Mutating a nanobody against archaeal Rpo5

The target is Rpo5, a subunit of the archaeal DNA-directed RNA polymerase: MAEEAKKVDVLKHFLVPQHQILTKEEAQKLLETYNISPLQLPVILATDPVVKTIGAKPGDIIKITRKGKLGQTFYYRRVV

The starting binder is a nanobody of 112 residues: EVQLVESGGGLVQAGGSLRLSCVASGIAIEFYELAWYRQPPGNERDWVATIRPGGIDYADSVKGRFTVSRDNAKNTLYLQMNSLEPEDTATYYCWDEDNRIWGQGTLVTVSS

A model of the two together, with the target as the first chain:
């Protein structure tokens, strides 16, 4: 109950794009598709307010969706 | 560890072309925000172009003349420079915005 209030404030800030925690299956597919290890992904800190709000933990991979004029682009970060 | 190594610089006459390379290790470049900067002799580093998953942006002074691309299989970022002018003389650097790491630079000299 109390944790929900923090979540709402962070996610409603102007210019914050959508953040989604990948499932184990989605993360594995991403890494296999690009033939990379998780260590080759850019990082985001576990202390980041959005990371805390969505409940992501170290080792999770986050998909960030940014919307532009011509569609969506996806960014990926590994939580550390 | 993350490393960026530039190459392809040299002496070229005005109006000519060069292609610079930045070979990356320790990262998968298609997931990163990477940039080209240049430092004219005796001056500060100036932004040239940025490539990110969402697209490419160029400084006004190079639009239409310079093109950024990448080859993900070679983990290499390129800067194609056409219609070179003496004002383009500089050391060109590859920059990793996510890790905040510079390459060593490659010198481009454009003679009139």
């Amino acid at each position: 109950m109390a944790e929900e209030a923090k979540k709402v404030d962070v996610l409603k800030h102007f210019l914050v794009p959508q953040h989604q925690i990948l499932t184990k299956e989605e993360a594995q597919k991403l890494l296999e598709t690009y033939n990379i290890s998780p260590l080759q992904l850019p990082v985001i800190l576990a202390t980041d307010p959005v990371v805390k709000t969505i409940g992501a933990k170290p080792g999770d991979i986050i998909k960030i969706t940014r919307k532009g004029k011509l569609g969506q682009t996806f960014y990926y970060r590994r939580v550390v | 560890e993350v490393q960026l190594v530039e190459s392809g610089g040299g002496l070229v006459q005005a109006g000519g072309s060069l292609r610079l390379s930045c070979v990356a290790s320790g990262i998968a470049i298609e997931f990163y925000e990477l940039a080209w900067y240049r430092q004219p002799p005796g001056n500060e580093r100036d932004w040239v172009a940025t490539i990110r998953p969402g697209g490419i942006d160029y400084a006004d002074s190079v639009k239409g003349r310079f093109t950024v691309s990448r080859d993900n299989a070679k983990n290499t970022l390129y800067l194609q420079m056409n219609s070179l002018e003496p004002e383009d003389t500089a050391t060109y650097y590859c920059w990793d915005e996510d890790n905040r790491i510079w390459g060593q630079g490659t010198l481009v000299t454009v003679s009139s």

Numbering is sequential along each chain, with no antibody scheme. The site on the target combines helix residues L30, Y34, L39 and Q40, loop residues I36, L41 and P42, and a strand from T73 to R77. All the structures and changes in binding described here come from computation, and none has been measured. Each step mutates the working design, the best so far, and is compared with it.

We begin with A to H at position 28, in CDR1, and D to V at position 98, in CDR3. The pair is predicted to be strongly deleterious. In the starting binder, A28 shares a backbone hydrogen bond with target Q40, while D98 rests on target P42 and forms a salt bridge with R77. Histidine adds bulk and valine removes the charge. Either could matter, but the variant cannot be placed reliably on the target, so its contacts are unknown.

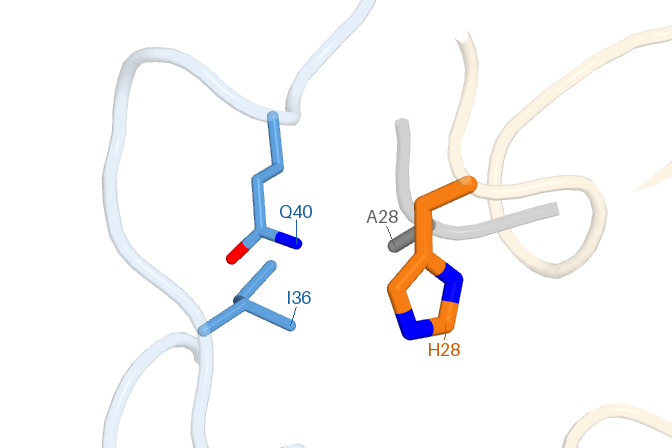
A to H at binder position 28 near target I36 and Q40, with the old side chain gray, the new one orange and target residues blue. These views use one predicted model apiece and draw its polar contacts as dashes; the text goes by what most predictions agree on, which may be fewer bonds.

Next come A to M at position 28 and Y to F at position 32, with a strongly deleterious predicted effect. Binder Y32, also in CDR1, lies against target Q40, L41 and P42 and hydrogen bonds to the backbone of the first two. Phenylalanine lacks its hydroxyl, and methionine is much longer than alanine. No dependable model of the complex emerges to separate their effects.

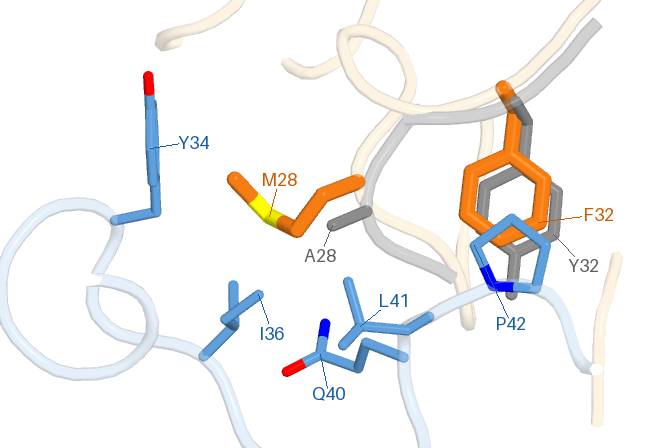
A to M at position 28 and Y to F at position 32, with target Y34, I36, Q40, L41 and P42.

Combining I to V at position 27 with A to Y at position 28 is also predicted to be very deleterious. Binder I27 only grazes target Q40, so shortening it seems the milder change. A large ring at 28 could keep the two backbones from meeting, though the binding geometry is too uncertain to tell.

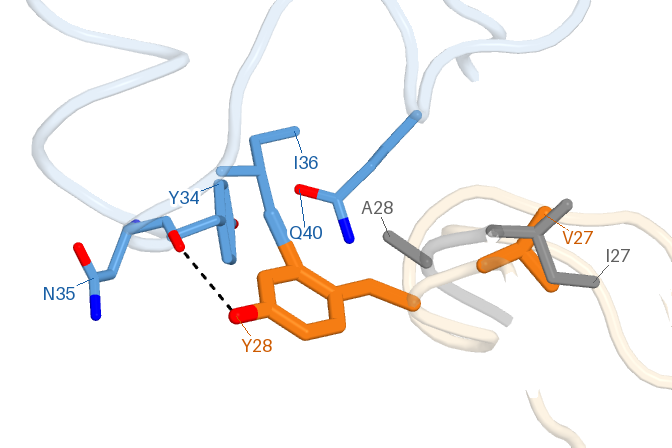
I to V at position 27 and A to Y at position 28, with target Y34, N35, I36 and Q40.

A to V at position 28, together with Y to F at position 32, is predicted to be strongly deleterious, and again the complex is unresolved. Valine is only modestly larger than alanine, but it branches next to the backbone, which here bonds to target Q40.

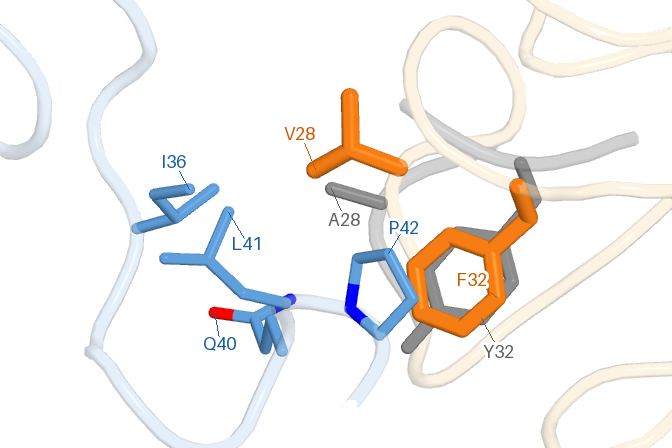
A to V at position 28 and Y to F at position 32, with target I36, Q40, L41 and P42.

In CDR2, G to A at position 54 is predicted to be highly deleterious by itself. The backbone of binder G54 hydrogen bonds to target Y75, and the variant has no trustworthy placement. Glycine fits tight spaces and adopts backbone angles that other residues resist, so one added methyl group may crowd or strain this turn.

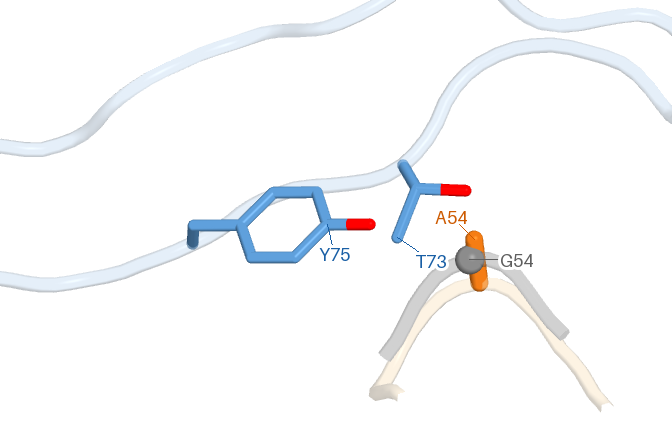
G to A at position 54, with target T73 and Y75.

The next step pairs F to A at position 31 with G to S at position 54. The prediction is strongly deleterious, with no settled binding mode. Binder F31, in CDR1, nestles among target L30, Y34, I36, L41, P42 and Y76, a hydrophobic pocket that alanine could hardly fill. Serine also puts a side chain at 54, so both mutations are suspect.

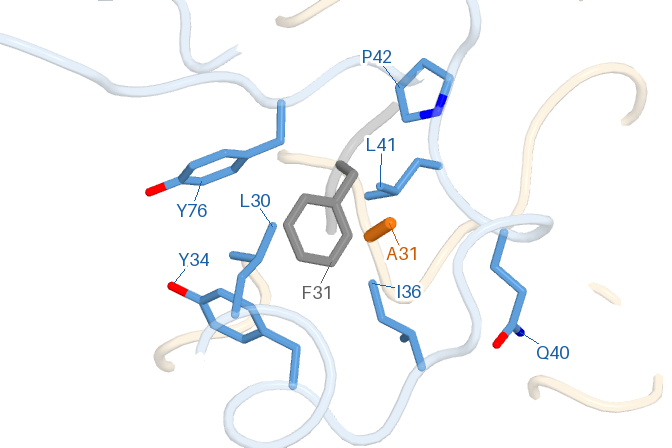
F to A at position 31, with target L30, Y34, I36, Q40, L41, P42 and Y76.

Y to F at position 32, taken alone, is predicted to be beneficial. The ring still lies against target Q40, L41 and P42, but the hydrogen bonding to their backbone is gone, and the contacts do not explain the gain. This result does suggest that methionine and valine at 28 caused the trouble in the earlier pairs. The working design now carries F32.

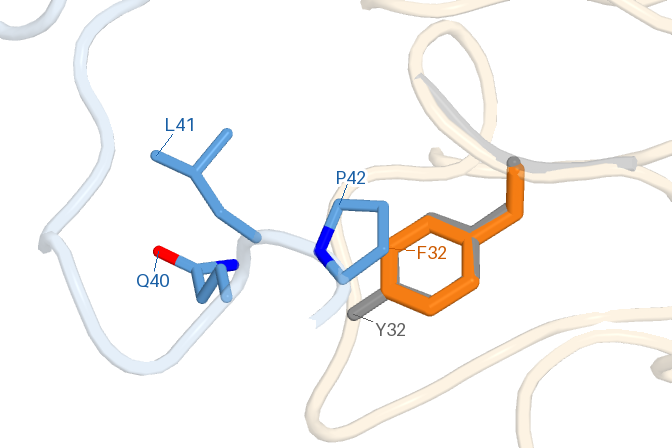
Y to F at position 32, with target Q40, L41 and P42.

I to L at position 27 with F to M at position 31 is predicted to be markedly deleterious, and the variant cannot be positioned with confidence. Methionine is hydrophobic but flexible, and may fill the target's pocket less well than a flat ring. Leucine at 27, on the fringe of the interface, could also contribute.

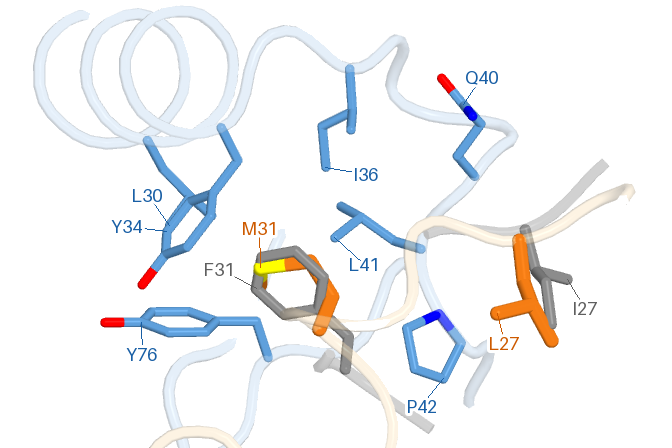
I to L at position 27 and F to M at position 31, with target L30, Y34, I36, Q40, L41, P42 and Y76.

For G to I at position 26, the predicted effect is strongly deleterious. Binder G26, in CDR1, only brushes target L39 and Q40. A branched side chain might disturb the loop in this sequence context, but there is no reliable structure to show it.

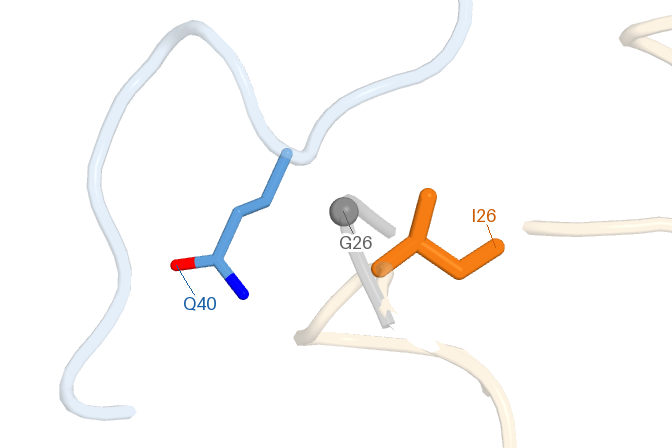
G to I at position 26, laid onto the earlier design's pose, with target Q40.

F to I at position 31 is predicted to be strongly deleterious as well, leaving the binding mode uncertain. This time the mutation at 31 stands alone. Isoleucine is hydrophobic, so the pocket between target Y34, P42 and Y76 probably also needs the size and flat shape of the ring.

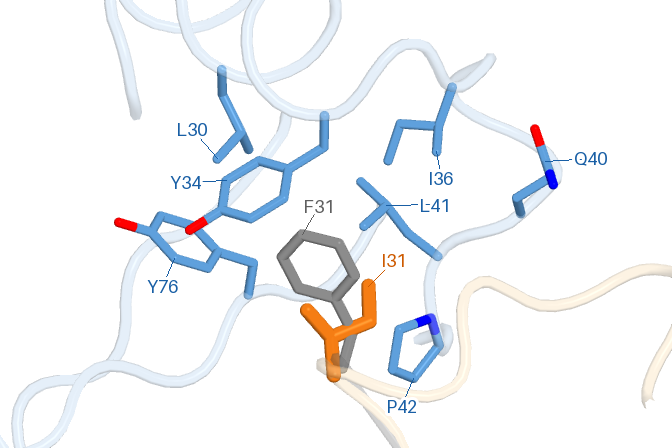
F to I at position 31, laid onto the earlier design's pose, with target L30, Y34, I36, Q40, L41, P42 and Y76.

Now take E to P at position 30 and R to Y at position 52. Together they are predicted to be beneficial. Proline in CDR1 rests on target Y34 as glutamate did, and tyrosine in CDR2 skims target Y75 as arginine did. Elsewhere, binder A28 gains packing against target Q40, while binder G54 loses its hydrogen bond to Y75. Proline may stiffen the loop, and shedding two charges beside aromatic residues may help, but neither mutation can be credited separately. Both join the working design.

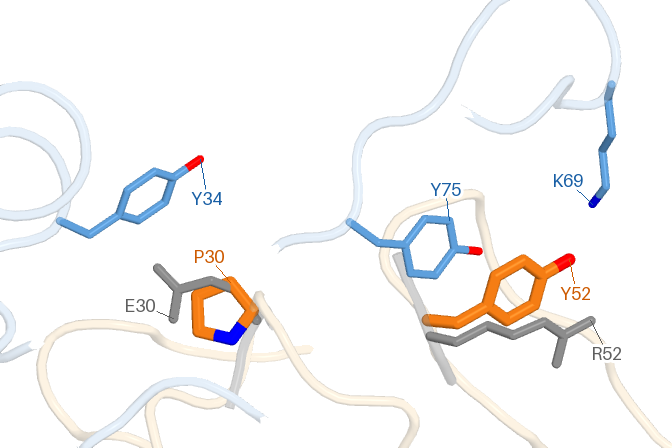
E to P at position 30 and R to Y at position 52, with target Y34, K69 and Y75.

G to I at position 26 returns alongside I to L at position 29, and the combination is predicted to be beneficial. Binder I26 makes a backbone hydrogen bond to target Q40, where glycine made only glancing contact. Position 29 has no lasting contact with the target before or after. The same isoleucine fared badly earlier, so its effect apparently depends on context, perhaps on a loop reshaped by L29 or P30. Both mutations are carried forward.

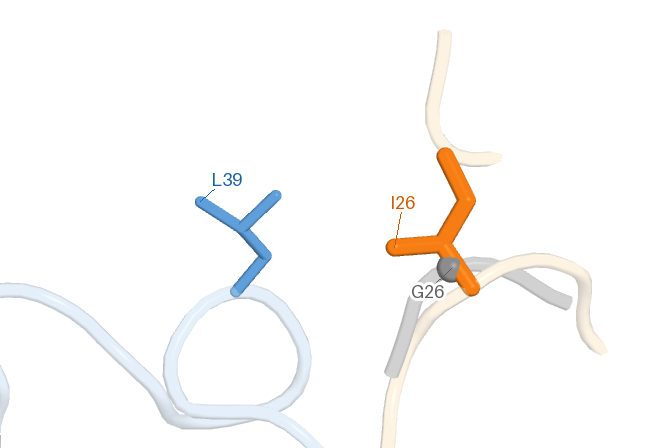
G to I at position 26, with target L39.

The next step makes three mutations: F to Y at position 32, Y to F at position 52 and R to K at position 100. Their joint effect is predicted to be beneficial. Binder Y32 recovers its hydrogen bonding to the backbone of target Q40 and L41 and keeps its packing. Binder F52 still just skims target Y75, and position 100, in CDR3, remains without a stable contact. The restored bonding is a tempting explanation, but removing it was favorable earlier, so the cause stays open. All three enter the working design.

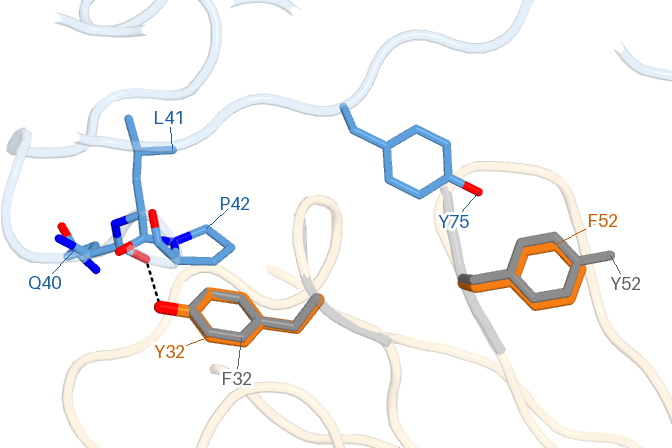
F to Y at position 32 and Y to F at position 52, with target Q40, L41, P42 and Y75.

With P to A at position 53, the prediction is strongly deleterious. Alanine in CDR2 lies against target Y75 just as proline did, and binder P30 even picks up packing on target Y34, a contact that had lapsed. The contacts therefore do not account for the loss. Proline may hold the turn in shape, or offer a better surface to the tyrosine ring.

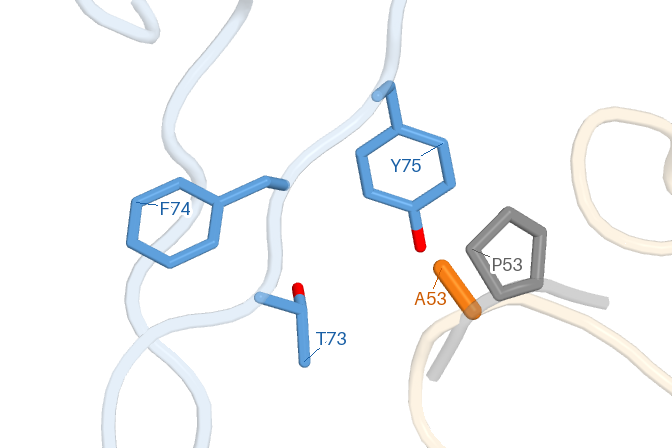
P to A at position 53, with target T73, F74 and Y75.

Y to W at position 32 plus P to T at position 53 is predicted to be very deleterious, and yields no credible complex. Tryptophan may be too large to lie along target Q40, L41 and P42. Threonine gives up the proline ring beside target Y75, which could be enough by itself.

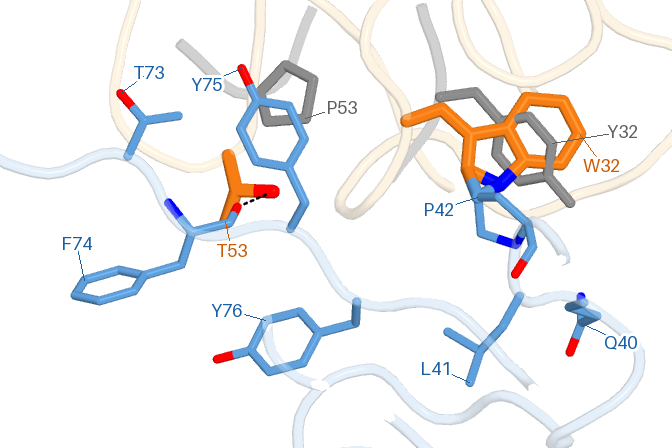
Y to W at position 32 and P to T at position 53, with target Q40, L41, P42 and T73 to Y76.

Another step combines A to G at position 28, Y to F at position 32 and D to Y at position 98. It is predicted to be strongly deleterious, with no reliable placement. Binder A28 by now packs against target I36 and Q40, and glycine removes its methyl group. Phenylalanine drops the hydroxyl at 32, and tyrosine at 98 cannot form the salt bridge with target R77. Their shares of the loss cannot be separated.

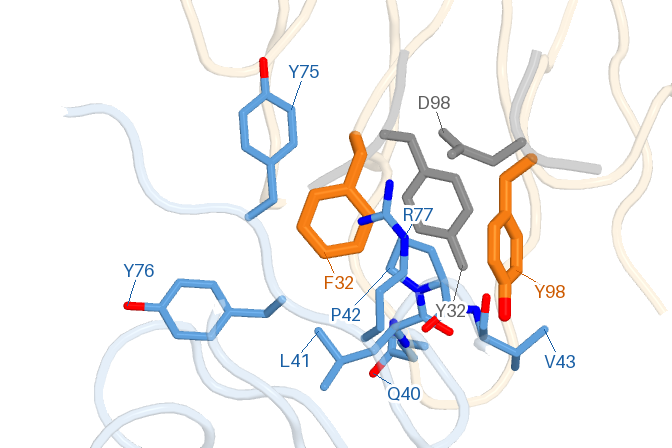
Y to F at position 32 and D to Y at position 98, laid onto the earlier design's pose, with target Q40 to V43 and Y75 to R77.

The best design overall has a confidently modelled interface and is predicted to bind far better than the start. It differs by I26, L29, P30, F52 and K100: EVQLVESGGGLVQAGGSLRLSCVASIIALPFYELAWYRQPPGNERDWVATIFPGGIDYADSVKGRFTVSRDNAKNTLYLQMNSLEPEDTATYYCWDEDNKIWGQGTLVTVSS

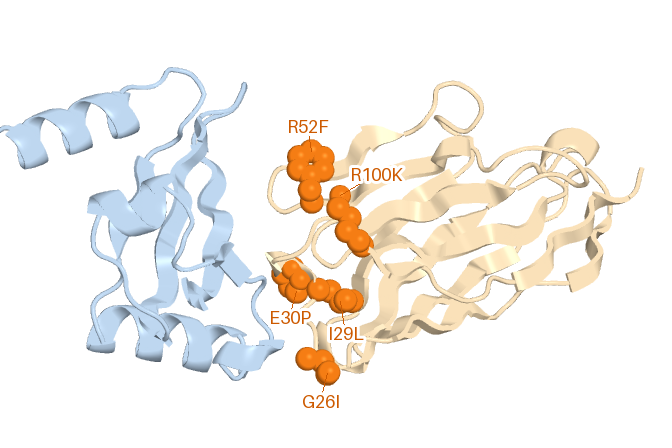
The final complex, with the target pale blue, the binder pale orange and side chains that differ from the start as orange spheres.

Against this target, the predictions favor an interface built around CDR1. Binder position 31 wants phenylalanine in the pocket of target L30, Y34, I36, L41, P42 and Y76. Position 32 takes tyrosine or phenylalanine along target Q40 to P42, depending on context. Alanine at 28 suits the close backbone approach to target Q40, and isoleucine at 26 bonds to the same residue through its backbone, but is favored only in the design that also has L29 and P30. Beside target Y75, the predictions favor proline at 53 and glycine at 54, and aspartate at 98 supplies a partner for target R77.

They argue against an aliphatic residue at 31, loss of the proline at 53 and a side chain at 54. Replacing A28 or D98 also looks risky, although those mutations appear only in combinations.